RsfS is a ribosomal silencing factor, a bacterial protein that keeps the two ribosomal subunits from joining. The version targeted here comes from Spirochaetota.

Target sequence: MILTGGIVKTEIHEQARGCAKALSDGKGLEISIIDLTELGSWTDFFVVAGATSITHMRGLLRNLEEHAHLQGIAALRRPQLQEDDEWCLVDYGDFVVHIMSQGARQFYDLESLWHEGQIERLAE

The starting minibinder had 67 residues and two helices: NKEELEKIMEELKKEILFLQKITQKYLRELRENGASDEAVREVRKEFSEIYDELIEALKRVRKEMNQ

The site on the target combines an aromatic-rich surface (W42, W87, F107, Y108, W114) with charged loop residues (D44, R77, E86, D94). All structures and outcomes here were computed by a predictive model rather than measured.

The first candidate combined L17V and T23S on the binder's first helix, where L17 rested on the target's L113 and T23 on its W42. Predicted binding improved over the start, making this the current lead. Both smaller side chains only grazed the target, but the binder's Q24 gained a hydrogen bond to target S41, perhaps because the helix could settle differently.

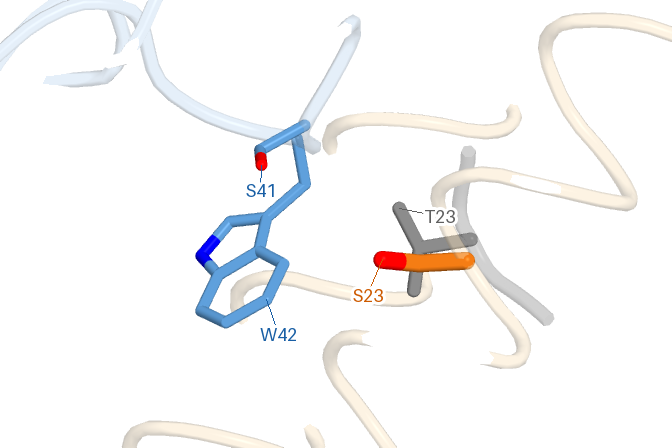
T23S near target S41 and W42, with the old side chain gray, the new one orange and target residues blue. Each close-up shows one of several predicted models, with close polar atoms joined by dashes; only those that persist from model to model count as bonds in the text.

Next came R44F and E49L on the second helix. R44 hydrogen-bonded to the backbone of target W42 and formed salt bridges with D44 and D94, while E49 lay against target R77. The modelled interaction was greatly weakened, leaving no reliable placement for the binder. Phenylalanine cannot make arginine's polar bonds, a plausible cause, though E49L may have contributed.

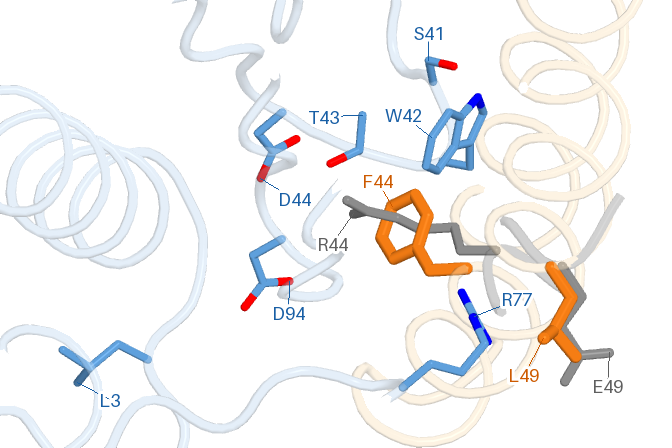
R44F and E49L with target W42, D44, R77 and D94.

S23Q, L27F, R44K and L58F were tried together. The binder's S23, L27 and R44 surrounded target W42, and L58 touched W87 and Y108. Per the model, this set probably lowered affinity sharply. Q23 and F27 reached target S41, but K44 lost the backbone bond and salt bridges, suggesting that positive charge alone may not replace arginine's branched tip.

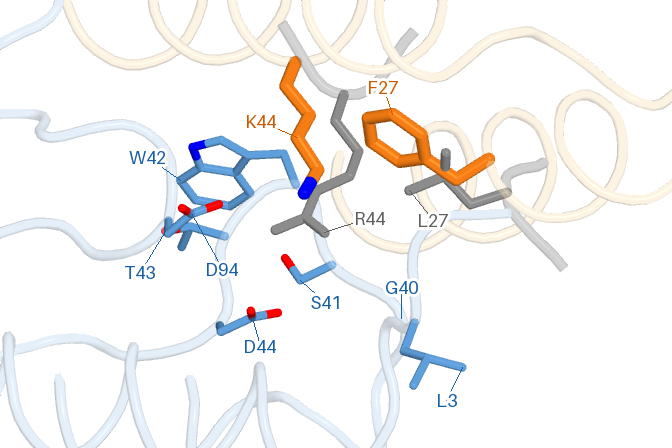
R44K and L27F with target S41, W42, D44 and D94.

I55V trimmed a side chain lying on target W87 and L89, while N66K replaced one with no steady contact. This variant gained predicted affinity and became the lead. V55 kept the same hydrophobic partners, and K66 formed a salt bridge with target E86, the more visible explanation.

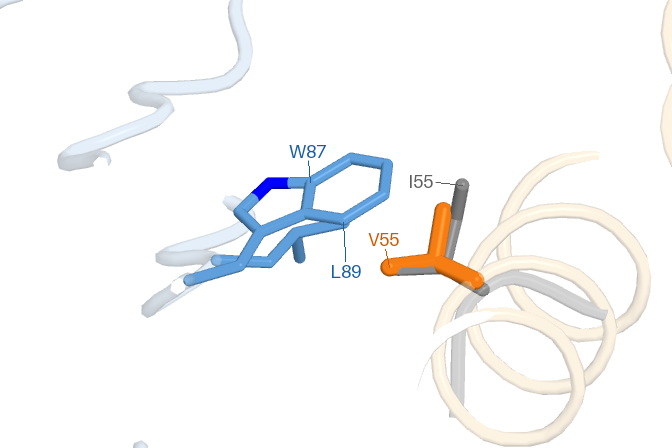
I55V against target W87 and L89.

D52L and V55F followed. D52 paired with target R77 but sat near the like-charged D91, and V55 covered W87 and L89. Relative to the current lead, predicted binding deteriorated. L52 still touched R77, and F55 spread to W42 and W114. Contacts along the first helix shifted, so the ring may have been too bulky.

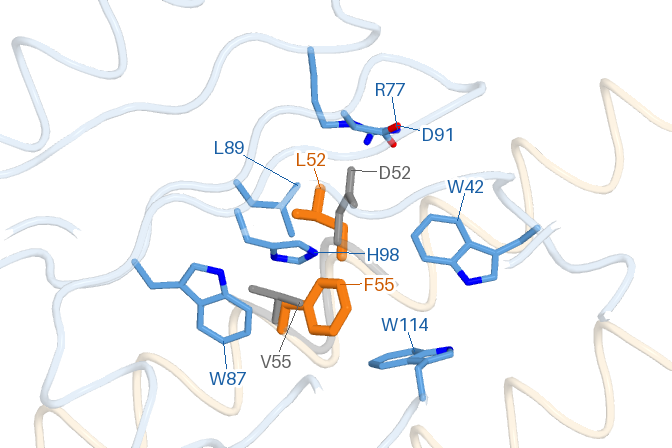
V55F and D52L with target W42, R77, W87, L89 and W114.

L27I and R62F changed a leucine touching target S41 and an arginine that paired with E86 while lying across F107 and Y108. The computed interaction was weakened. F62 kept the aromatic neighbors without the salt bridge, and I27 made only glancing contact. Either change could have been responsible.

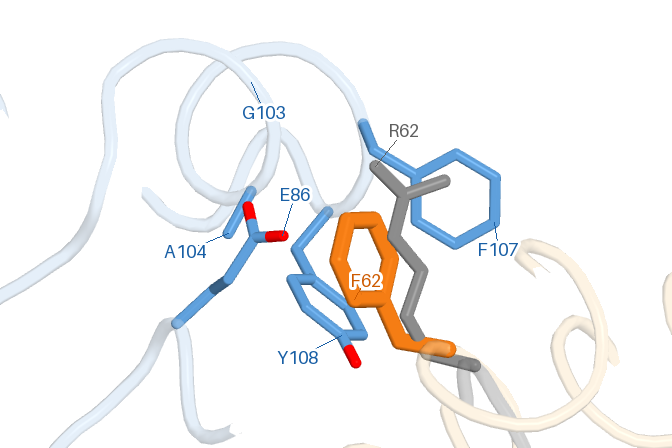
R62F beside target E86, F107 and Y108.

Another candidate carried L19T, R44I, S48N and D52E. L19 and R44 contacted target W42, while S48 and D52 engaged R77 and D91. The model indicated much lower affinity and could not place the binder with confidence. Losing R44's polar network was again a likely factor, though not an isolated one.

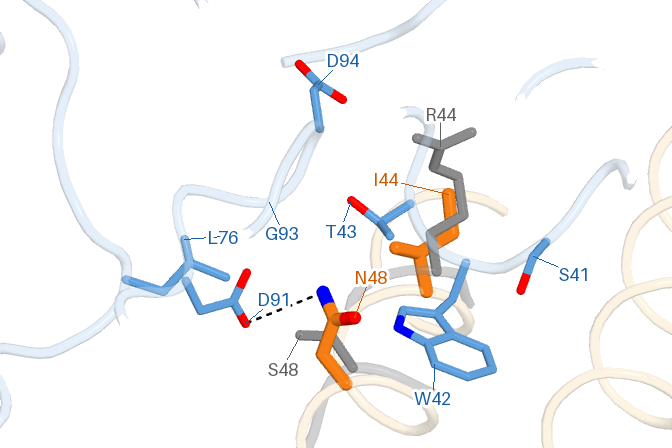
S48N and R44I near target W42, D91 and D94.

Q20V and Y51T altered two residues touching target W42 and W114. Y51 also reached F46 and L89 and hydrogen-bonded to H98. The variant lost a great deal of predicted affinity, and no dependable complex emerged. Threonine is probably too small to fill the tyrosine's pocket.

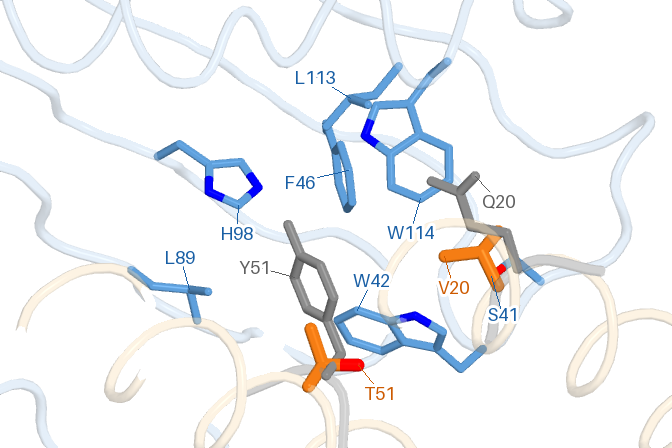
Y51T and Q20V with target W42, F46, H98 and W114.

F47Q replaced a ring resting on target W42, and V55I restored the original residue over W87 and L89. Predicted binding fell far below the lead's. I55 kept its partners, whereas Q47 and the binder's L19 largely lost touch with W42. Since earlier leads had accommodated I55, poorer coverage of W42 seemed the likelier cause.

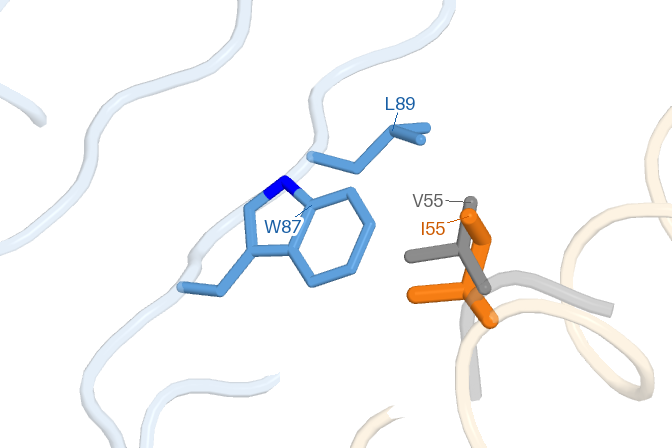
V55I against target W87 and L89.

D52Q and R62T removed the salt bridges to target R77 and E86, respectively. The modelled interaction was roughly preserved, and the lead stayed. Q52 hydrogen-bonded to R77 and T62 to Y108, possibly compensating for the lost charge pairs.

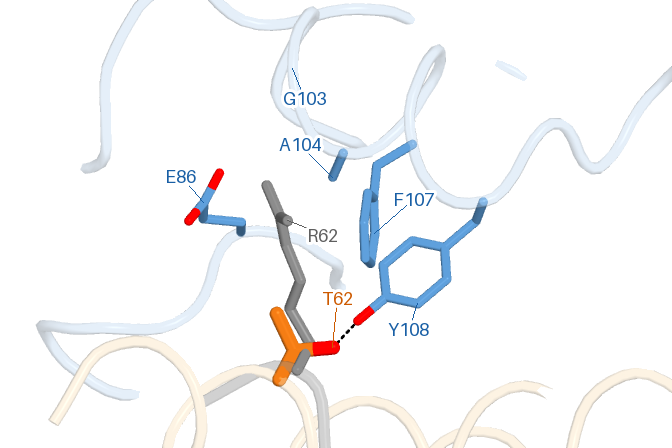
R62T near target E86, F107 and Y108.

F47T and R62V revisited the ring on target W42 and the arginine spanning E86, F107 and Y108. According to the model, affinity probably changed little, so neither was kept. T47 still touched W42, and V62 both F107 and Y108, suggesting that smaller residues can serve if they maintain contact.

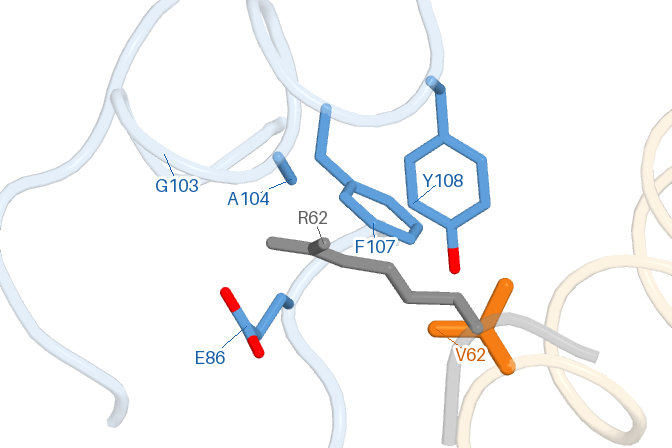
R62V near target E86, F107 and Y108.

S48G removed a hydroxyl bonded to target R77 and D91, and L58M changed a residue against W87 and Y108. The variant gained computed affinity and took the lead. G48 bonded to R77 through its backbone, and M58 kept leucine's contacts. The binder's D52 no longer sat against D91, which may have eased repulsion.

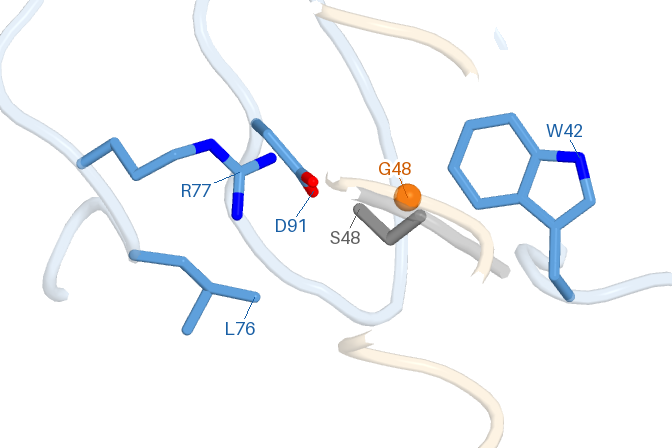
S48G with target W42, L76, R77 and D91.

K45N, E49A, D52A and M58Q came next. K45 touched target L76, both acids paired with R77, and M58 contacted W87 and Y108. Predicted binding improved, and all four changes were carried forward. N45 stayed on L76 and Q58 on Y108, while the alanines merely brushed R77. Shedding acids near target D91 may have helped, as may new hydrogen bonds from the binder's Q20 to S41.

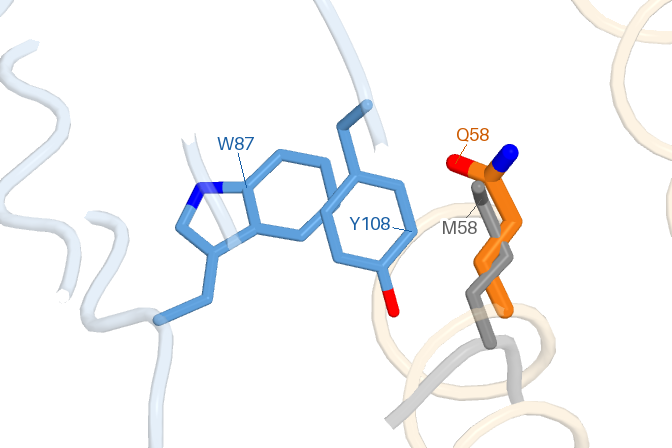
M58Q beside target W87 and Y108.

L19Y and L27F enlarged leucines touching target W42 and S41, respectively. The predicted interaction was weakened. Both rings reached W42, but the binder's I16 left W114 and Q20 lost its backbone bond to S41, hinting that the bulk displaced the first helix.

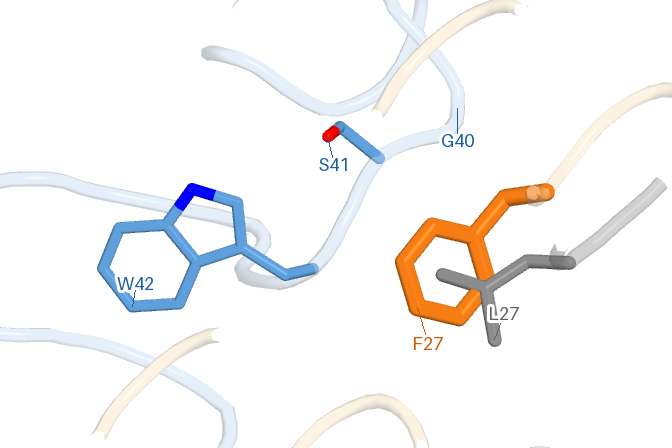
L27F beside target G40, S41 and W42.

Q24D and K66E replaced a glutamine bonded to the backbone of target L39 and the lysine paired with E86. Per the model, affinity probably stayed about level, and the lead was unchanged. D24 touched G40 and E66 faced a like charge. New bonds from the binder's Q20 and S23 to the target backbone may have offset the losses.

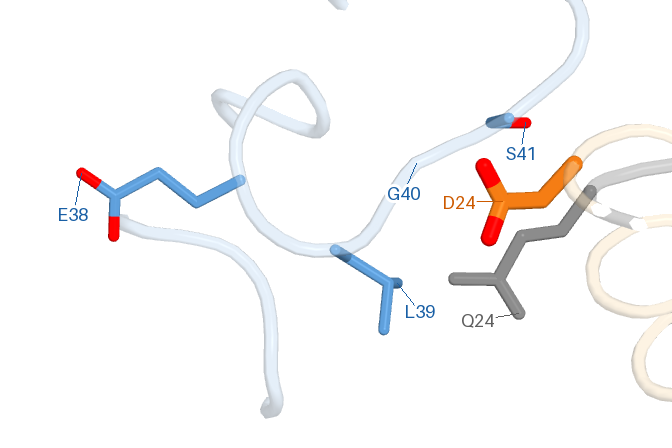
Q24D near target L39, G40 and S41.

Y51I and R62N changed the tyrosine nestled among target W42, F46, L89, H98 and W114, and the arginine at E86, F107 and Y108. This variant lost predicted affinity. I51 retained only W42, and N62 only F107. Since other replacements at 62 were tolerated, the vacated tyrosine pocket was the stronger suspect.

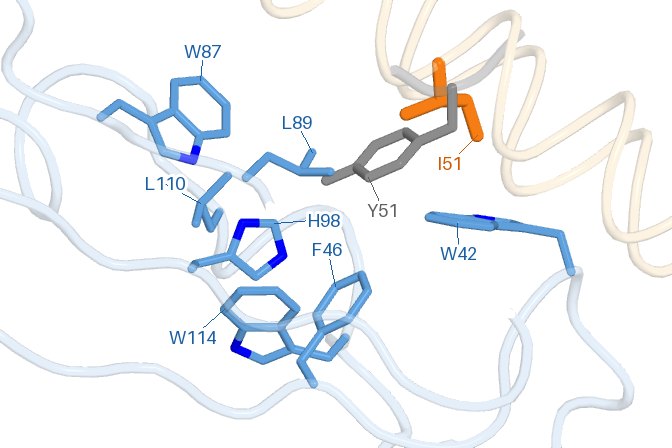
Y51I with target W42, F46, L89, H98 and W114.

The best design overall was the lead completed by K45N, E49A, D52A and M58Q, which also carried L17V, T23S, S48G, I55V and N66K. Its interface was confidently modelled, and its predicted binding was far better than the start's.

Final sequence: NKEELEKIMEELKKEIVFLQKISQKYLRELRENGASDEAVREVRNEFGAIYAELVEAQKRVRKEMKQ

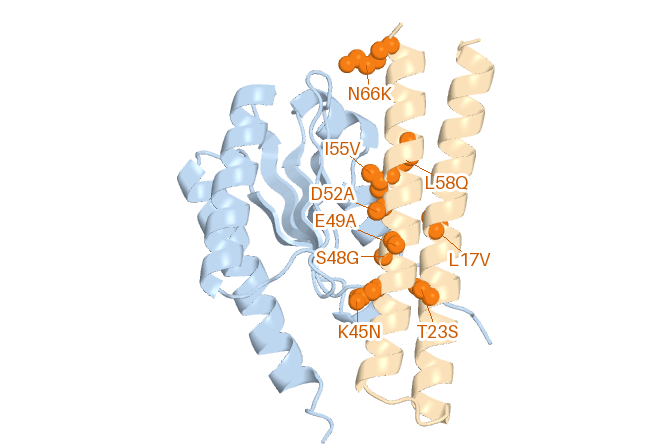
The final complex, with the target pale blue, the binder pale orange and side chains that differ from the start as orange spheres.

Because changes always came in groups, lessons about single positions remain inferences. The predictions favor an arginine at binder position 44, engaging target D44, D94 and the W42 backbone, and a tyrosine at 51, filling the pocket between W42 and W114. Every candidate that replaced either fared worse. They also favor keeping W42 covered by residues such as L19 and F47, with a compact hydrophobic residue at 55 over W87 and L89, and a glutamine at 20 bonding to S41.

Near target R77 and D91, small uncharged residues at 48, 49 and 52 suited the model. Positions 62 and 66 can pair with E86, though neither salt bridge appeared essential. The predictions argue against crowding the interface with new aromatic rings, particularly at 19, 27 and 55.